A nanobody against the bacterial ribonuclease P protein component

Target, the ribonuclease P protein component: MLSRRYRLKKTDNVGRILKQGKKLESRHLIIRFFKNSQTHHRFGVIVSSKIHAKATDRNRLRRQIYEATRINYERFPSRDYFDIIILGKKSSTRASYSDLETSLISMTPDRQ

Starting nanobody: EVQLVESGGGLVQAGGSLRLSCVASGITIGNSGLAWYRQPPGNERDWVATIGRRRIRYADSVKGRFTVSRDNAKNTLYLQMNSLEPEDTATYYCWDWYYLIWGQGTLVTVSS

Predicted starting complex, target first:
């Protein structure tokens, strides 16, 4: 699981990221992001009750997205660092872990 | 002034082909981190393909039909679209991860 150092806190300006951040979209996920002044990326995950009514399902999905992010952290840009909110789309409710990971990777630059 | 400008959109019948261009000015397009996105009418902007230094990734919905290429001498990214379907109707945008900029978009309409 992605460690606390790499997670956005409630006191971070999540609302500004959601309203004014750059946006990329994929099959199952959306990201909203700003450049930050840290030495690393920070992530938050939002799964709305509107797309998943059961809290246990939302928590499972959040854990899967955080794990995919942890494994693929090095695919995110290395020149600048960002505060990134990852949002689950309705289709993420039926996505496998592999589908979620592919969806996340599609929104990263290819640095190779 | 830093810009990405898409062109080559138009009206085409199902089964047809189009080639889109994305010309960069005020910047040199980089070795990695260039992408195509599309926004169907009334929908969110969705990932199509990413071209990097060593490999190209495609959304499942376009694999085998769309090809991305780059001409560094002309500072241009291309999207060759074959076997077009009505669901490919969208405004197509290019995106640059290095400068974090969008182009203005070019409309593709695929009629049955």
């Amino acid at each position: 699981m992605l460690s606390r150092r790499y997670r956005l806190k409630k006191t971070d300006n999540v609302g500004r990221i959601l309203k004014q951040g750059k946006k990329l979209e994929s099959r199952h996920l959306i990201i909203r992001f700003f450049k930050n002044s840290q030495t690393h990326h920070r992530f938050g995950v939002i799964v709305s009750s509107k797309i998943h009514a059961k809290a246990t399902d939302r928590n499972r999905l959040r854990r899967q997205i955080y794990e995919a992010t942890r494994i693929n952290y090095e695919r995110f840009p290395s020149r600048d660092y960002f505060d990134i909110i990852i949002l689950g789309k309705k289709s993420s409710t039926r996505a496998s872990y592999s589908d979620l990971e592919t969806s996340l990777i599609s929104m990263t630059p290819d640095r190779q | 002034e830093v810009q990405l400008v898409e062109s080559g959109g138009g009206l085409v019948q199902a089964g047809g082909s189009l080639r889109l261009s994305c010309v960069a000015s005020g910047i040199t397009i980089g070795n990695s981190g260039l992408a195509w996105y599309r926004q169907p009418p009334g929908n969110e902007r969705d990932w199509v393909a990413t071209i990097g230094r060593r490999r190209i990734r495609y959304a499942d919905s376009v694999k085998g039909r769309f090809t991305v290429s780059r001409d560094n001498a002309k500072n241009t990214l291309y999207l060759q679209m074959n076997s077009l379907e009505p669901e490919d109707t969208a405004t197509y945008y290019c995106w640059d991860w290095y400068y974090l900029i969008w182009g203005q978009g070019t409309l593709v309409t695929v009629s049955s």

The target site combines a strand surface (K22 to E25, F33, F82), helix residues R75 and I105 to M107, loop residues P77 and R79, and the tail from T108 to Q112. Numbering is sequential along each chain, not an antibody scheme, and all replacements are in the binder. Every structure and outcome here is computed, and none has been checked by experiment. The starting nanobody is our first lead.

1. Q: Is Y to W at position 98, in CDR3, neutral for binding? A: Yes, it is predicted to be about neutral, so the lead stays. Tyrosine lies against target R79 and hydrogen-bonds to it. Tryptophan keeps only the packing, which suggests the bond is dispensable.

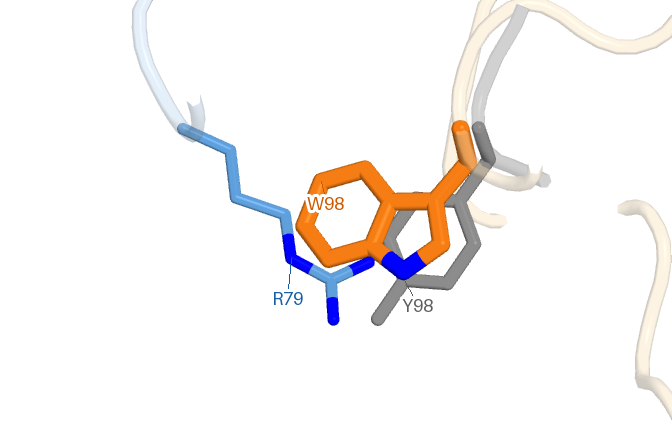
Y to W at position 98 beside target R79, with the old side chain gray, the new one orange and target residues blue. Each close-up shows one of several predicted models, with close polar atoms joined by dashes; the text follows the consensus of the predictions, so the two can differ.

2. Q: Does L to I at position 100, in CDR3, push affinity up or down? A: Down, by prediction. Leucine touches target F82, and its backbone hydrogen-bonds to target K22. With isoleucine, the binder cannot be placed reliably. Branching nearer the backbone may spoil the fit.

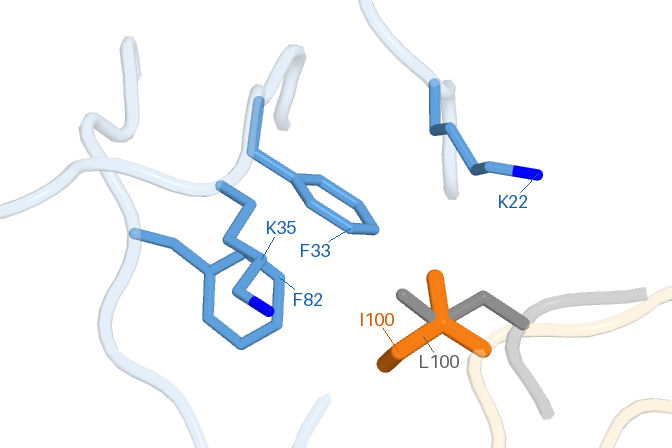
L to I at position 100, with target K22, F33, K35 and F82.

3. Q: Is G to N at position 52, in CDR2, worth synthesizing for tighter binding? A: Likely so: the predicted gain is large, and this becomes the current lead. Glycine only grazes target D110, whereas asparagine hydrogen-bonds to the backbone of target P109 and R111. Its short amide seems well suited to holding the tail.

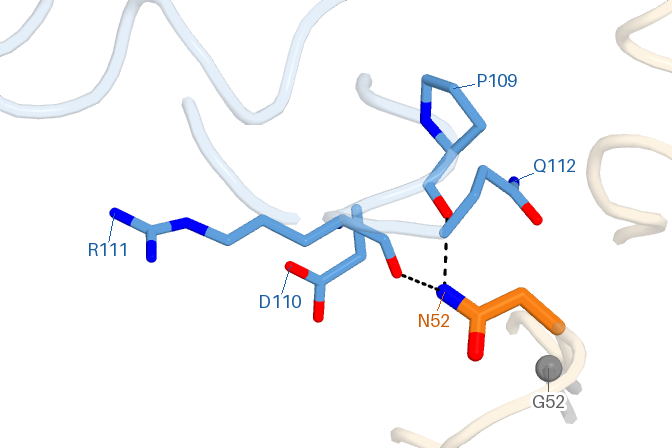
G to N at position 52, with target P109 to Q112.

4. Q: How does a variant with R to W at position 54, R to Y at position 55 and W to I at position 95 compare with the current lead? A: Its predicted binding falls far short, with no dependable pose. In the lead's CDR2, R54 touches target Q112 and R55 forms a salt bridge with target D110. In CDR3, W95 covers target L24 and F33. We cannot tell which replacement does the damage.

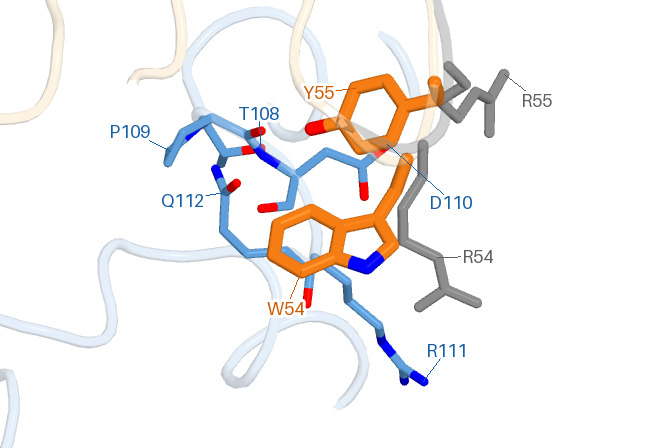
R to W at position 54 and R to Y at position 55, overlaid on the earlier pose, with target T108 to Q112.

5. Q: What is the effect of W to Y at position 97, in CDR3? A: Strongly unfavourable for predicted binding. Tryptophan nestles among target L24, F33, P77, M107, T108 and P109, while the tyrosine variant finds no trustworthy placement. A smaller, more polar ring probably cannot fill this largely hydrophobic pocket.

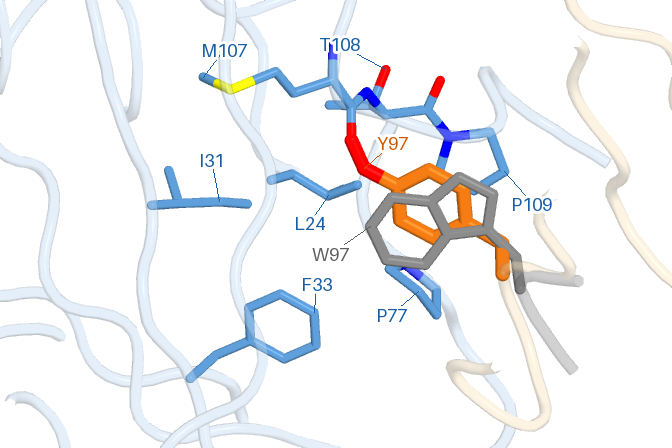
W to Y at position 97, with target L24, I31, F33, P77 and M107 to P109.

6. Q: Is Y to D at position 98 a neutral change? A: No, it is predicted to be very detrimental. Aspartate trades tyrosine's packing and hydrogen bond for a salt bridge with target R79, and binder N52 loses its bond to target R111. The new charge pair apparently does not repay the cost of removing water from a carboxylate and disturbing the tail.

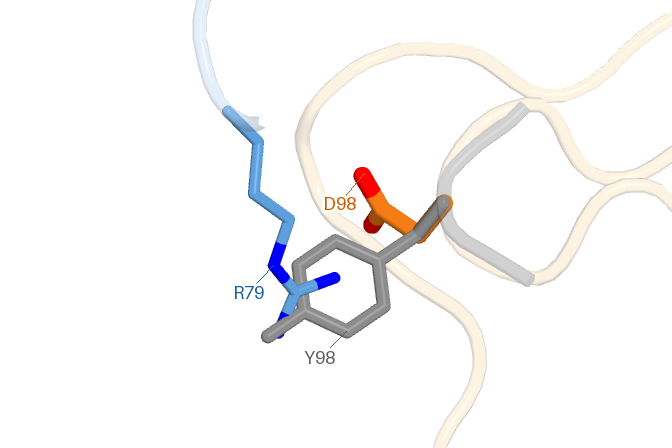
Y to D at position 98, with target R79.

7. Q: Which way does affinity move with N to G at position 52, Y to D at position 98 and L to M at position 100? A: Sharply down in the prediction, and the pose is uncertain. Glycine gives up the bonds to the target's tail, and aspartate has already done badly alone. We therefore learn little about methionine in place of the leucine that meets target F33 and F82.

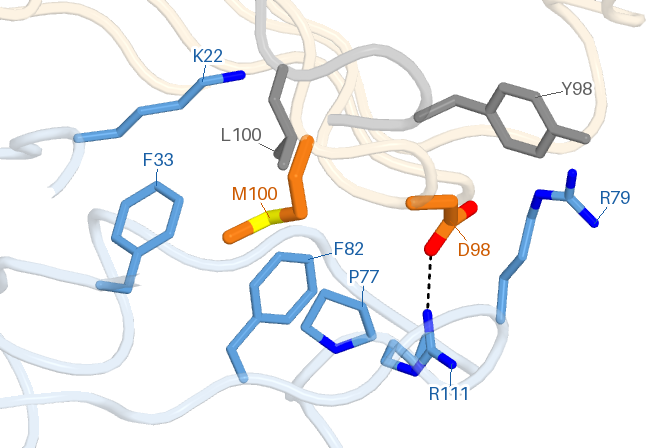
L to M at position 100 and Y to D at position 98, with target K22, F33, P77, R79, F82 and R111.

8. Q: Would you synthesize S to Y at position 32, R to A at position 57 and W to Y at position 97 together? A: No, the variant is expected to bind far worse and has no settled pose. In the lead, the backbone of CDR1's S32 bonds to target Q112, while CDR2's R57 touches target I105 and pairs with target D110. Tyrosine at 97 is harmful alone, so the other two cannot be judged here.

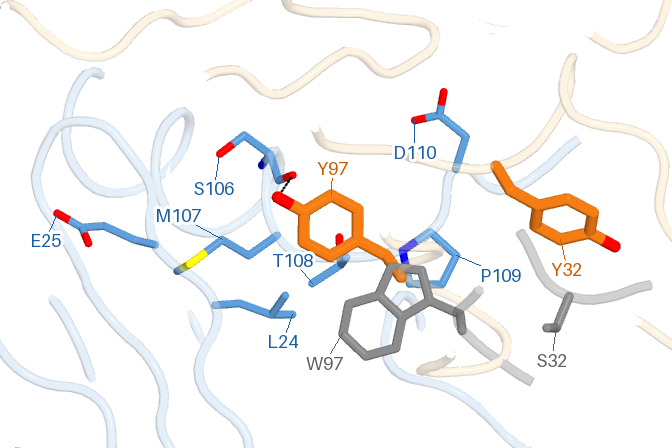
W to Y at position 97 and S to Y at position 32, with target L24, E25 and S106 to D110.

9. Q: How does N to K at position 52 measure up to the current lead? A: It is predicted to fall well behind, without a reliable placement. Target D110 nearby might seem to invite a lysine, but asparagine's partners are the backbone of target P109 and R111. Lysine is probably too long to reproduce those bonds.

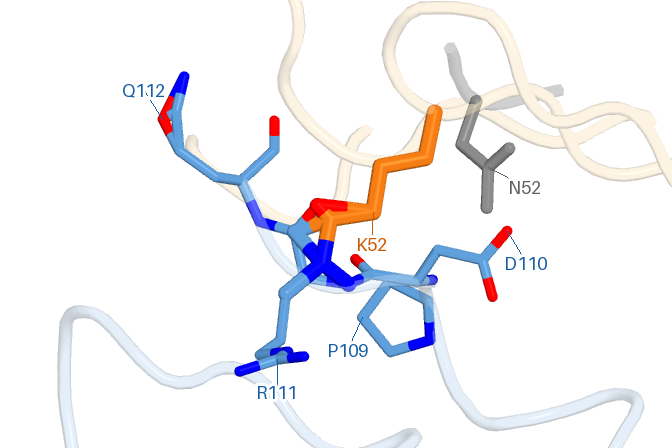
N to K at position 52, with target P109 to Q112.

10. Q: How would you characterise Y to V at position 98? A: Favourable: predicted binding improves, and this is our new lead. Tyrosine's contacts with target R79 disappear, and valine makes no consistent contact here, so the contacts do not explain the gain. Given the tryptophan and aspartate results, this position seems to prefer an uncharged side chain without needing a ring.

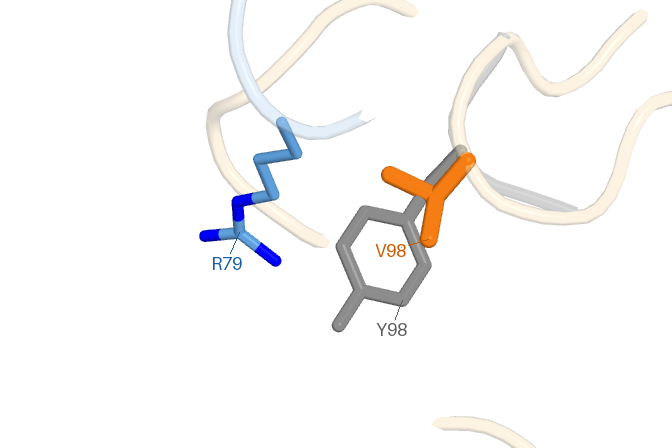
Y to V at position 98, with target R79.

11. Q: Is it neutral to combine S to D at position 32, G to P at position 33 and R to N at position 55? A: No, it is predicted to be beneficial, and the lead takes all three. In CDR1, position 32 loses its backbone bond to target Q112 and just brushes target R79. Proline rests on target P109 and Q112, where glycine scarcely reached P109. N55 gives up the salt bridge to target D110 but removes a positive charge near target R75. Binder R57 also stops packing against D110. Better packing or less repulsion could be responsible, but no replacement is tested alone.

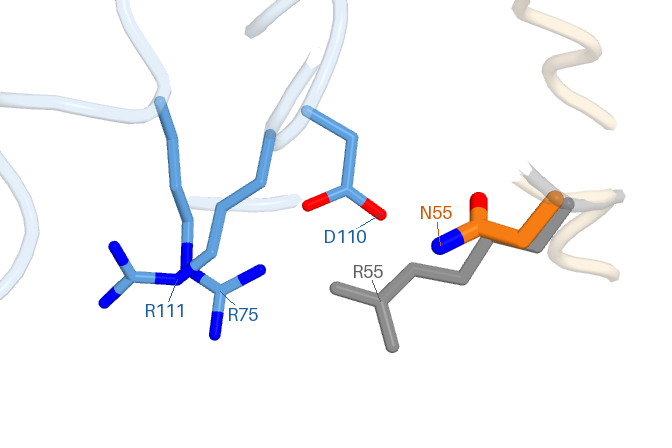
R to N at position 55, with target R75, D110 and R111.

12. Q: Do D to F at position 32, N to Y at position 52 and N to Q at position 55 raise or lower affinity? A: They are predicted to lower it greatly, leaving the pose in doubt. Binder D32 and N55 make only glancing contacts, so losing N52's bonds to the target backbone is the likeliest cause, although added bulk elsewhere may contribute.

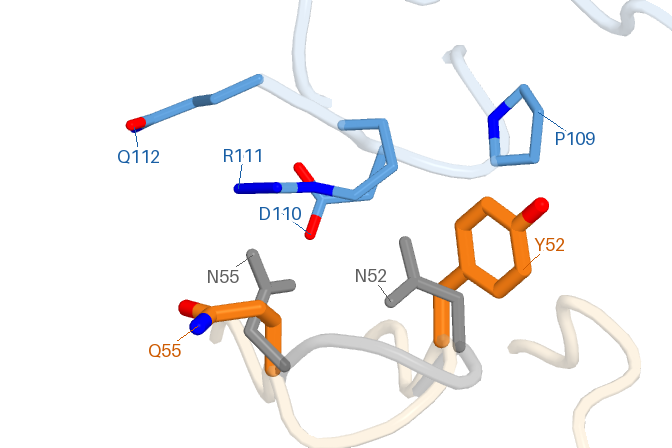
N to Y at position 52 and N to Q at position 55, with target P109 to Q112.

13. Q: Is R to Y at position 57 worth making? A: No, it is expected to bind much worse, and no convincing pose emerges. Arginine lies along target I105 and forms a salt bridge with target D110, despite sitting near target R75. Tyrosine removes that like-charge pairing, but the salt bridge appears to matter more.

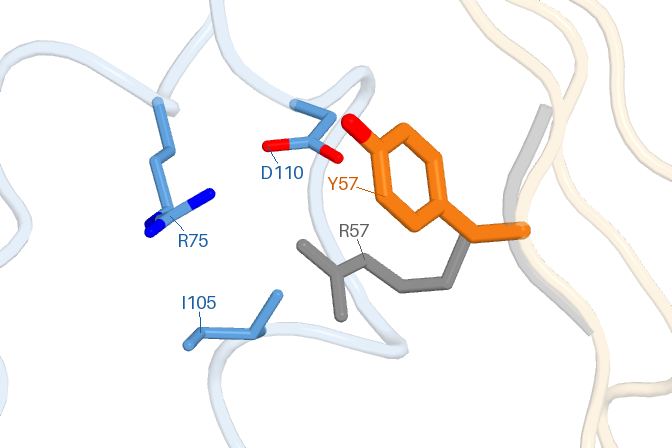
R to Y at position 57, overlaid on the earlier pose, with target R75, I105 and D110.

14. Q: How does P to L at position 33 compare with the current lead? A: It trails far behind in predicted affinity and cannot be placed with confidence. Proline's compact ring sits against target P109 and Q112. Leucine may crowd them, or may leave CDR1 too flexible.

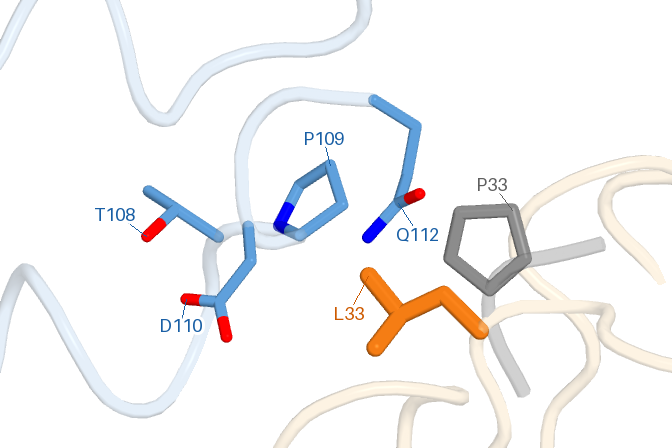
P to L at position 33, with target T108 to D110 and Q112.

15. Q: What is the effect of combining P to L at position 33, N to I at position 52 and R to Y at position 57? A: Very unfavourable for predicted binding, with an unresolved pose. The replacements at 33 and 57 are each harmful alone, and isoleucine's side chain cannot hydrogen-bond to the target's tail, though its own share is unknown.

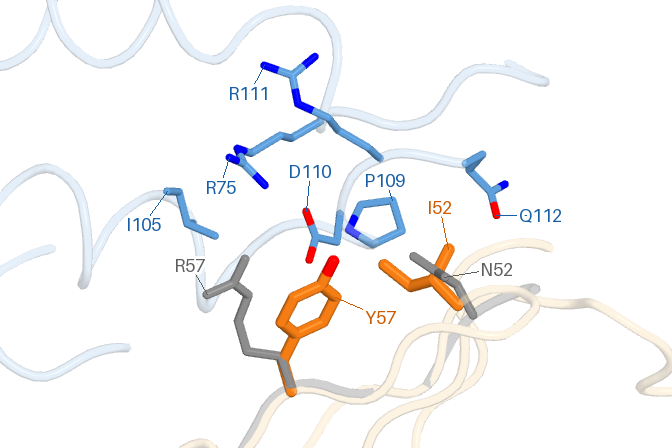
R to Y at position 57 and N to I at position 52, overlaid on the earlier pose, with target R75, I105 and P109 to Q112.

16. Q: Is R to T at position 57 neutral? A: No, the predicted loss is large. Threonine keeps no lasting contact where arginine reached target I105 and D110. Binder Y37 and N52 also lose their bonds to target S106 and R111, respectively, and binder R54 loses its packing against target Q112. Together with the tyrosine result, this suggests that arginine steadies the surrounding interface.

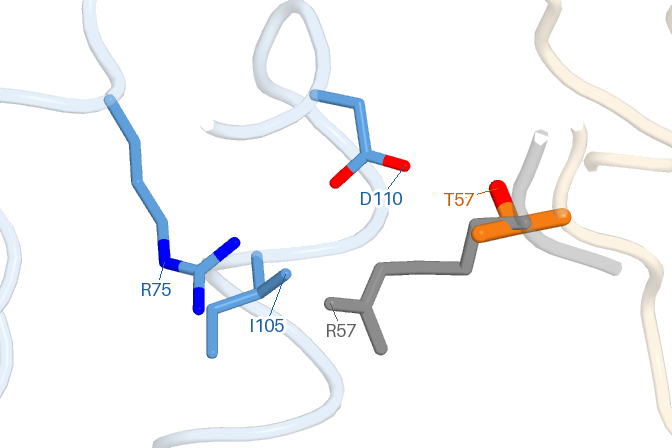
R to T at position 57, with target R75, I105 and D110.

The best design is variant 11, predicted to bind far better than the start, with a confidently modelled interface. It carries D32, P33, N52, N55 and V98, and in this complex V98 does touch target R79.

Final nanobody: EVQLVESGGGLVQAGGSLRLSCVASGITIGNDPLAWYRQPPGNERDWVATINRRNIRYADSVKGRFTVSRDNAKNTLYLQMNSLEPEDTATYYCWDWVYLIWGQGTLVTVSS

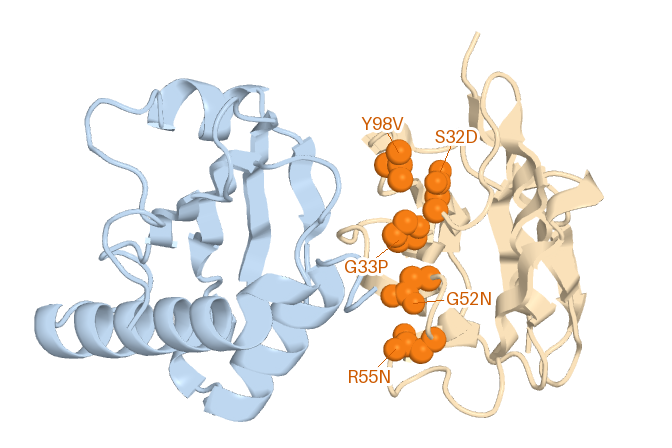
The final complex, with the target pale blue, the binder pale orange and side chains that differ from the start as orange spheres.

What does this target want? The predictions favor hydrophobic cover for its strand surface: binder W97 in the pocket, W95 over target L24 and F33, and L100 against target F33 and F82. Framework Y37 and W102 also meet target L24, though they go untested. For the target's tail, the predictions favor a short amide at binder position 52, arginine at 57 to reach D110, and proline rather than leucine at 33. At 98, small, nonpolar valine does best. They argue against tyrosine at 97, isoleucine at 100, lysine at 52, losing the arginine at 57, and aspartate at 98, even though it forms a salt bridge.